Substitutions in a helical minibinder against Cas2

The starting design is a 93-residue helical minibinder that lays its second helix across the bacterial CRISPR-associated endoribonuclease Cas2, with its first and third helices adding contacts. Every effect on binding described here comes from computed structures and their evaluation, not from experiment.

Target: MWIYVMFDLPTNTKAQRKAAAGFRHDLIKDGFQMMQFSVYIRHCATGENALVHINRVEAMVPAEGIVTVLKVTDRQFSDTRTFVGRKTTPPPPAPLQLELF

Starting design: SEEEKREKLEREVRRLEKEFESLERYADRYSPEELKKLLLPLVEDVEVFFGLSDESAQYFIKEIKSAESIDELKRILARIRSAFRSLVKKKRQ

Co-folded model of the target and the binder:
């Protein structure tokens, strides 16, 4: 199972920036990695394991903003297609913070 | 414990240094708008985890949002990294 966490969090005030950075940090500590801007992913061995992490994400959600969680199978994840605009060069894949695991 | 606090600090330092290194190495591969989206969270992390002042953070955010070229953004990135390293030195004592 793979979990996608997609969010839109306000960052106009210091308090909002603290909440947004805290949320991103909490995701990383829980084993998520950034797939692209505001989209984080995690592999989970089972559906039960995925539910544990989904429940943790719910508890991490800041007071302001929107967080959407999508659970997919390993097959659906491997079938994911990424398209890059011809004026855009994708950055090389890099682990966000492997030391946090 | 102090050992746990030091270890957590060094993990965050390594995490941000990897992000700075990646952005500096590959900056020319982004459009200005893409690079802005990557720089803004970086300022937020330096502010929240390393104590960049609100005044400095807002100044960097304003500069990033108003930049029109990759070259401007690369100069801003270098200044953010310099501020980060200064703050790391203070936290290490």
């Amino acid at each position: 199972m793979w979990i996608y966490v997609m969010f839109d969090l306000p960052t106009n005030t210091k308090a909002q920036r603290k909440a947004a950075a805290g949320f991103r940090h909490d995701l990383i500590k829980d084993g998520f990695q950034m797939m692209q801007f505001s989209v984080y992913i995690r592999h989970c061995a089972t559906g039960e394991n995925a539910l544990v992490h989904i429940n943790r994400v719910e508890a991490m959600v800041p007071a302001e903003g929107i967080v959407t969680v999508l659970k997919v199978t390993d097959r659906q994840f491997s079938d994911t297609r990424t398209f890059v605009g011809r004026k855009t060069t994708p950055p090389p894949p890099a682990p966000l913070q492997l030391e946090l695991f | 414990s102090e050992e746990e606090k030091r270890e957590k600090l060094e993990r965050e330092v390594r995490r941000l240094e990897k992000e700075f290194e990646s952005l500096e190495r590959y900056a020319d591969r982004y459009s200005p708008e893409e690079l802005k989206k990557l720089l803004l969270p970086l300022v937020e992390d330096v502010e929240v985890f390393f104590g960049l002042s609100d005044e400095s953070a807002q100044y960097f955010i304003k500069e990033i949002k108003s930049a029109e070229s990759i070259d401007e953004l690369k100069r801003i990135l270098a200044r953010i990294r310099s501020a980060f390293r200064s703050l790391v030195k203070k936290k290490r004592q």

Acidic binder residues meet a basic target helix: E44 and D45 form salt bridges with target R24, and E47 and D54 with target R17. Binder V48 and F49 cover target A21, while binder K37 and P41 rest against target F37. Each candidate is made from, and compared with, the best design so far, called the reference.

The first candidate is R15N+A57V. Binder R15, in helix 1, grazes target H25 and I28, and A57, in helix 3, grazes target R17. In the prediction, this variant seems to bind less strongly than the reference. It has no reliable placement on the target, so contacts cannot explain the loss.

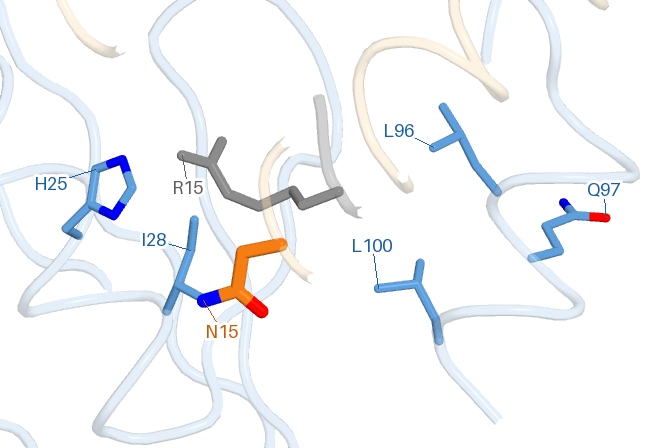
R15N is shown near target H25, I28 and L96, with the old side chain gray, the new one orange and target residues blue. Each close-up shows one of several predicted models, with close polar atoms joined by dashes; the text counts only contacts that most of the models share.

R11A+L16F+K37L changes two helix 1 residues without lasting target contacts, along with the helix 2 lysine beside target F37. Predicted binding is on par with that of the reference. L37 still meets F37, suggesting that a hydrocarbon chain suffices there. The binder also shifts, and its E12 leaves target H25.

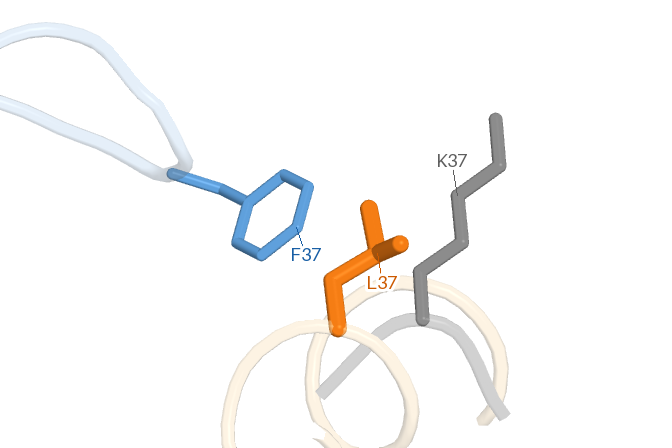
K37L is shown with target F37.

D71N alters a helix 4 residue that does not engage the target. The computed binding call is no change. The asparagine makes no steady contact either, so the charge here probably matters little.

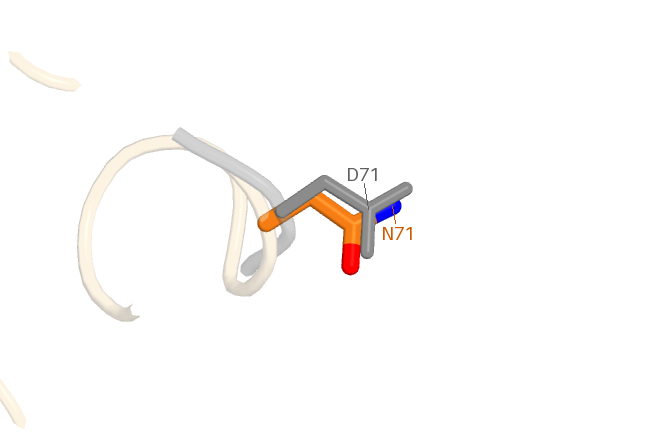
D71N is shown, with no target residue close enough to draw.

D45W+I61Y replaces the helix 2 aspartate paired with target R24 and the helix 3 isoleucine lying against target R17. The modelled variant seems to bind far less strongly than the reference, and no dependable complex emerges. Losing the salt bridge or crowding the interface with large rings could each be responsible.

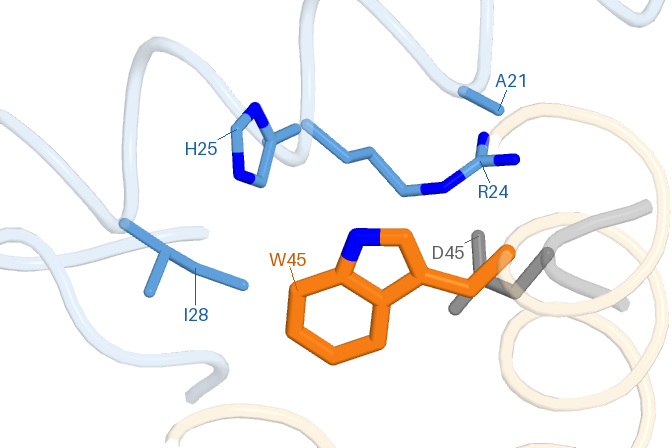
D45W is shown with target A21, R24, H25 and I28.

E12D+E34D shortens two glutamates, in helices 1 and 2, that hydrogen-bond to target H25 and T88 respectively. Expected binding matches that of the reference. D12 only brushes H25, D34 loses its partner, and binder P41 parts from target F37. These contacts appear to contribute little.

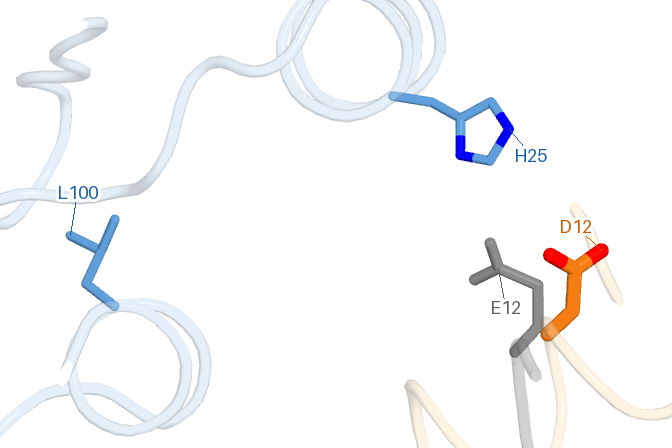
E12D is shown with target H25 and L100.

In R29M+K37R, the helix 1 arginine being replaced touches target T89 and shares a backbone hydrogen bond with it, while the lysine lies on target F37. The predicted call is no change. M29 loses steady contact, and R37 stays on F37. Lysine, leucine and arginine all offer that ring an aliphatic stretch, which may explain the tolerance.

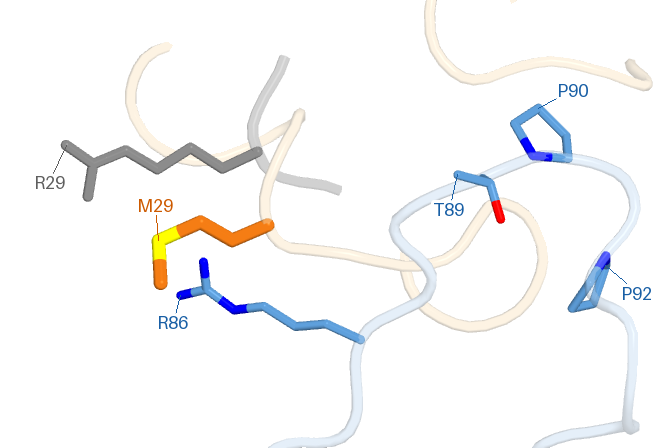
R29M is shown with target R86, T89, P90 and P92.

E34D now comes alone, shortening the side chain bonded to target T88. It seems from the model to bind about as strongly as the reference, which is still the starting design. The T88 contact disappears, and binder K8 approaches the like-charged target K29. The hydrogen bond again looks dispensable, perhaps because water can replace it.

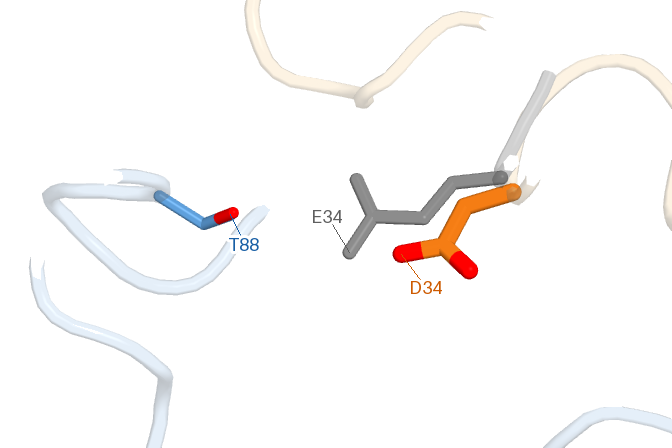
E34D is shown with target T88.

P41E+D54E replaces the helix 2 proline against target F37 and the helix 3 aspartate that touches target K14 and pairs with R17. Predicted binding is better, and this candidate becomes the reference. E41 keeps the F37 contact and adds a salt bridge to target R24, whereas E54 retains only K14. The binder shifts, bringing its Y30 onto target P92 and its E34 into a salt bridge with target R86, while its E12 loses packing on target H25. The new pairings may help, as may removing a proline from a helix.

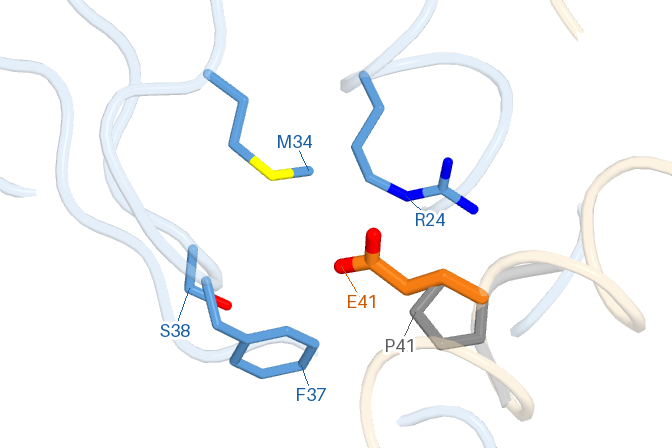
P41E is shown with target R24, M34, F37 and S38.

Y30R+E41Q+E54Y changes both new glutamates, at target R24 and K14, and a loop tyrosine that lies on target P92 and bonds to the P93 backbone. The computed call is a loss. R30 disengages, Q41 keeps its packing without the salt bridge, and Y54 remains on K14. Binder E34 also loses target R86. Any of the missing contacts could account for the decline.

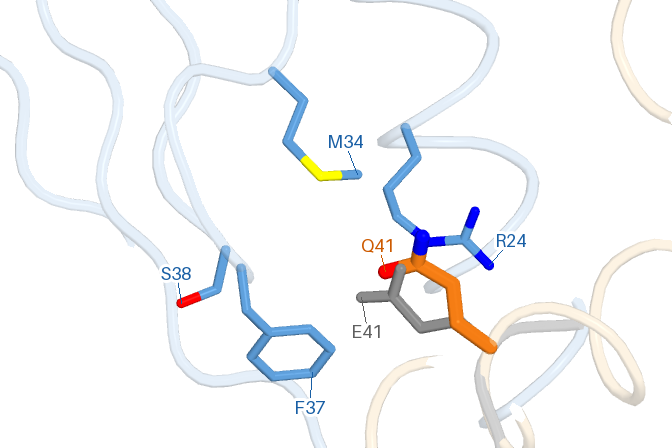
E41Q is shown with target R24, M34, F37 and S38.

R29W+K37R+E47K alters the arginine now touching target R86 and P92, the lysine on target F37, and the helix 2 glutamate paired with target R17. The variant is predicted to bind far less strongly than the reference and finds no convincing position. Since K37R was tolerated earlier, suspicion falls on the bulky tryptophan or on the positive charge placed beside R17.

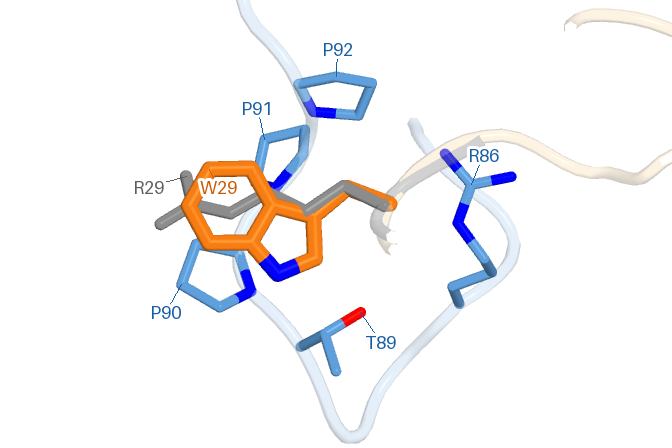
R29W is overlaid on the reference pose near target R86, T89 and P92.

R29E+E44D+E47R revisits positions 29 and 47 and shortens helix 2 residue E44, which lies against target T11 and R17 and pairs with R24. Modelled binding is far worse than that of the reference, and the bound arrangement is uncertain. Repulsion between binder R47 and target R17 is plausible, though not isolated.

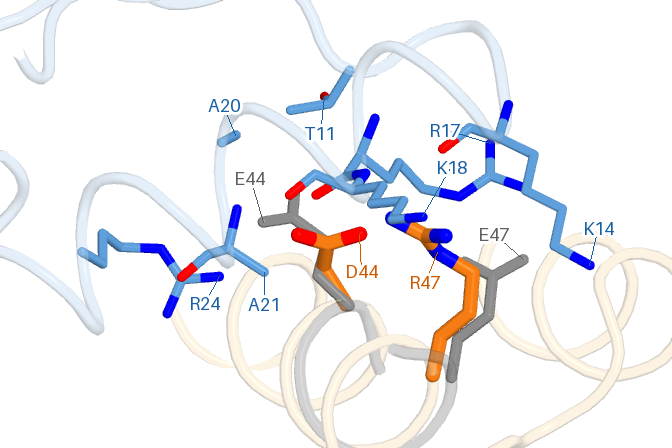
E44D and E47R are overlaid on the reference pose near target T11, R17 and R24.

E12R+E44Q+E47L removes the glutamates that engage target H25, R24 and R17 respectively. The predicted call is a large loss, again without a trustworthy complex. Stripping so much negative charge probably leaves the binder poorly matched to this basic surface.

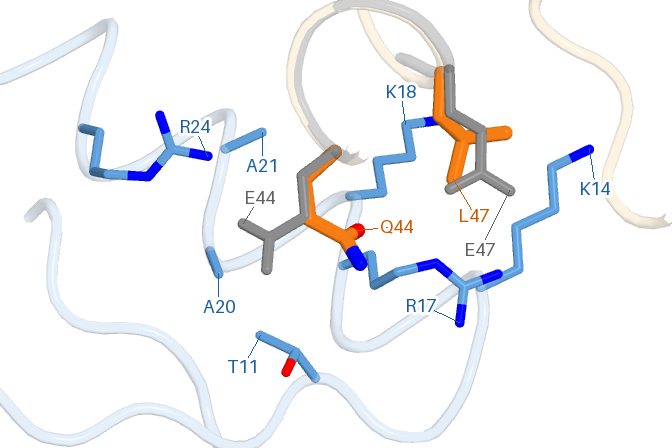
E44Q and E47L are overlaid on the reference pose near target R17, K18 and R24.

K5H+L38F+V48A changes a helix 1 lysine with no steady partner and two helix 2 residues: L38 skims target M34, F37 and P95, and V48 covers target K18 and A21. The modelled variant seems to bind more strongly and becomes the reference. F38 settles against M34 and P95, A48 keeps only K18, and H5 stays free. The larger ring may fill a hydrophobic patch that leucine hardly reached, outweighing the loss of binder E34's bridge to target R86, although the other substitutions could contribute.

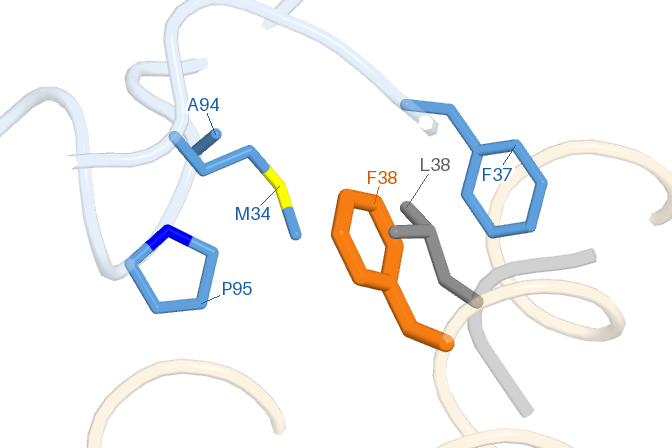
L38F is shown with target M34, F37, A94 and P95.

E44Y replaces only the glutamate that lies on target T11 and R17 and pairs with R24. Predicted binding is better than that of the reference, and the substitution is carried forward. Y44 gives up the salt bridge but keeps T11 and R17, and binder E54 gains a bridge to R17. A broad ring against the arginine seems to be worth more here than a charge.

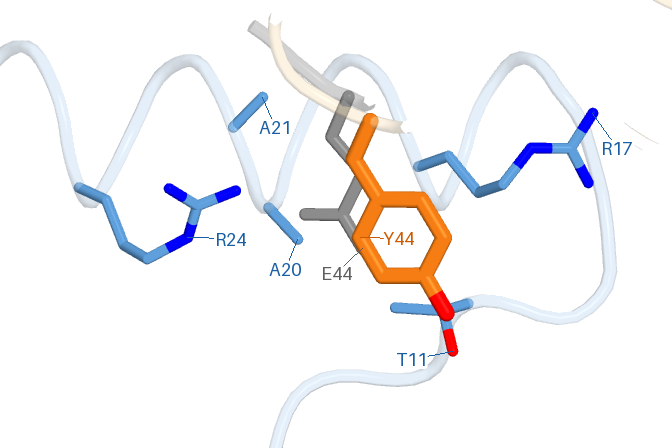
E44Y is shown with target T11, R17 and R24.

R11G+K18E+E47F changes two binder helix 1 residues without steady contacts and the glutamate paired with target R17. The computed call is a large loss, with no well-defined placement. Glycine may weaken the helix, but every replacement of E47 has accompanied a steep decline, which points to its salt bridge.

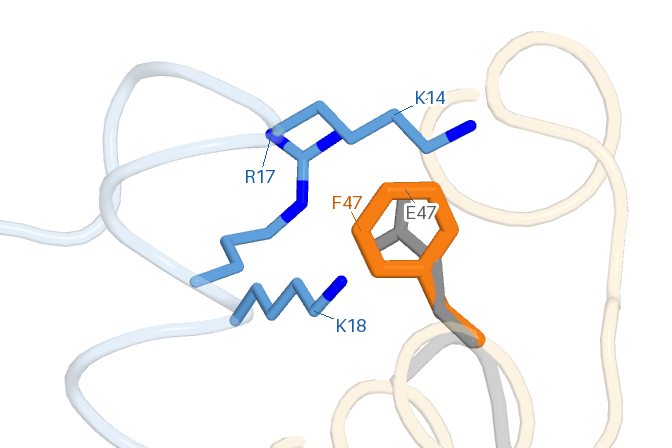
E47F is overlaid on the reference pose near target K14, R17 and K18.

Y26L+F38L+Y44N removes three binder rings: Y26 of helix 1 on target P92, F38 now on target M34 and F37, and Y44 on target T11 and R17. In the model, this variant appears to bind less strongly than the reference. L26 loses contact, L38 just reaches F37, and N44 keeps only R17. Reduced packing is the likely cause, though each position's share is unknown.

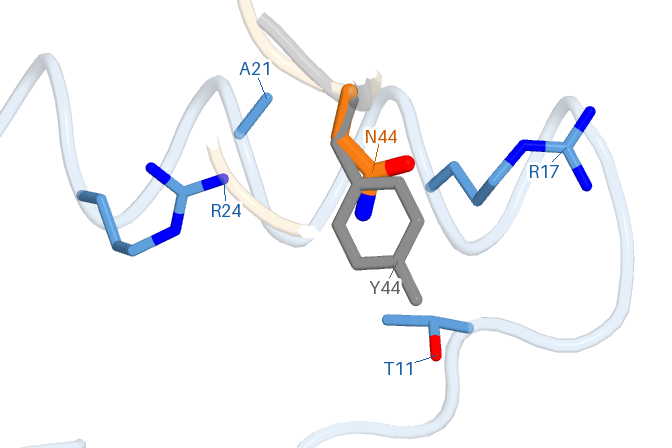
Y44N is shown with target T11, R17, A21 and R24.

F38L+E41R+Q58E changes the same phenylalanine, the glutamate paired with target R24, and a helix 3 glutamine that brushes target N12 and R17. Expected binding is far worse than that of the reference. The binder shifts, L38 loses target M34, and R41 puts a positive charge close to R24. E58 pairs with R17, but binder E54 stops doing so. Repulsion probably compounds the thinner packing.

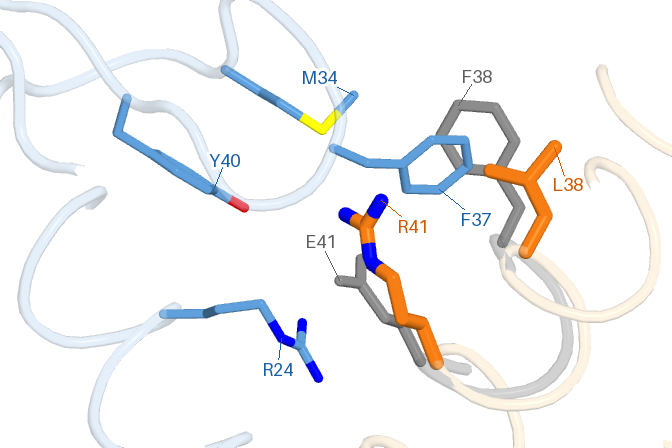
E41R and F38L are shown with target R24, M34, F37 and Y40.

K8N+E34L+E41Q replaces a helix 1 lysine without steady contacts, a glutamate now only grazing target T88, and the glutamate that touches target F37 and pairs with R24. The predicted call is a gain, and the candidate becomes the reference. L34 lies against F37, Q41 rests on R24 without a salt bridge, and N8 stays free. Because E41Q also appeared in a losing candidate, the new hydrophobic contact is the likelier source, though it is not tested alone.

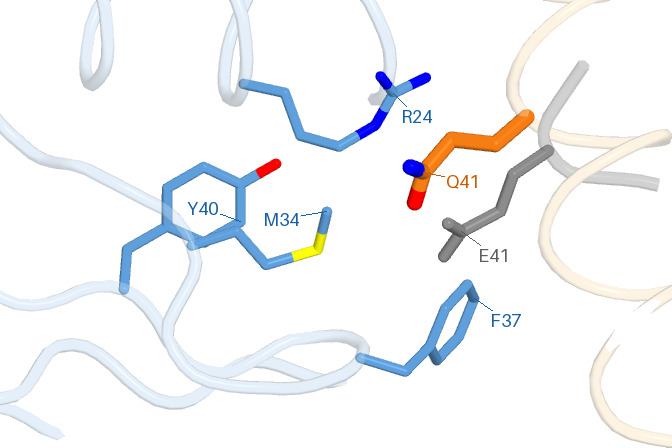
E41Q is shown with target R24, M34, F37 and Y40.

This last candidate is the best overall. It carries K5H+K8N+E34L+L38F+P41Q+E44Y+V48A+D54E, has a confidently modelled interface, and is predicted to bind far better than the starting design.

Final design: SEEEHRENLEREVRRLEKEFESLERYADRYSPELLKKFLLQLVYDVEAFFGLSEESAQYFIKEIKSAESIDELKRILARIRSAFRSLVKKKRQ

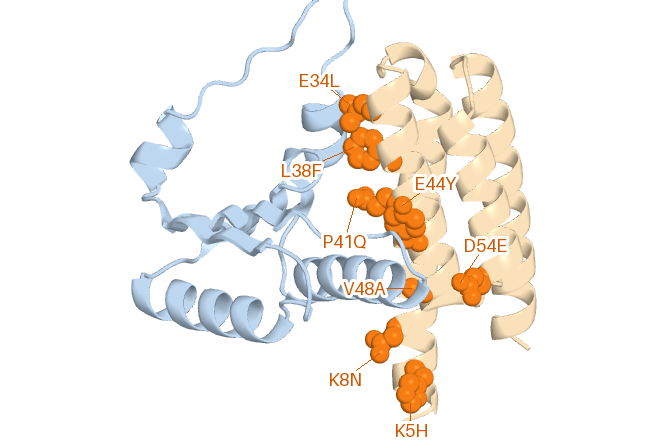
The final complex is shown with the target pale blue, the binder pale orange and side chains that differ from the start as orange spheres.

Against Cas2, the predictions favor a binder whose second helix combines selected acids with broad packing surfaces. They favor keeping E47 opposite target R17, supported by E54, and D45 opposite target R24, although none was changed alone. Tyrosine at binder position 44, against target T11 and R17, is the one individually established gain in the predictions. Phenylalanine at 38 and leucine at 34 appear to suit the patch formed by target M34 and F37. Binder position 41 accepts glutamate or glutamine, 48 can be small, and the hydrogen bond to target T88 seems expendable. The changes to avoid are those that accompany predicted losses: removing the acids at 45 or 47, placing positive charge at 41 or 47 beside the target's arginines, and shrinking the interface's aromatic side chains.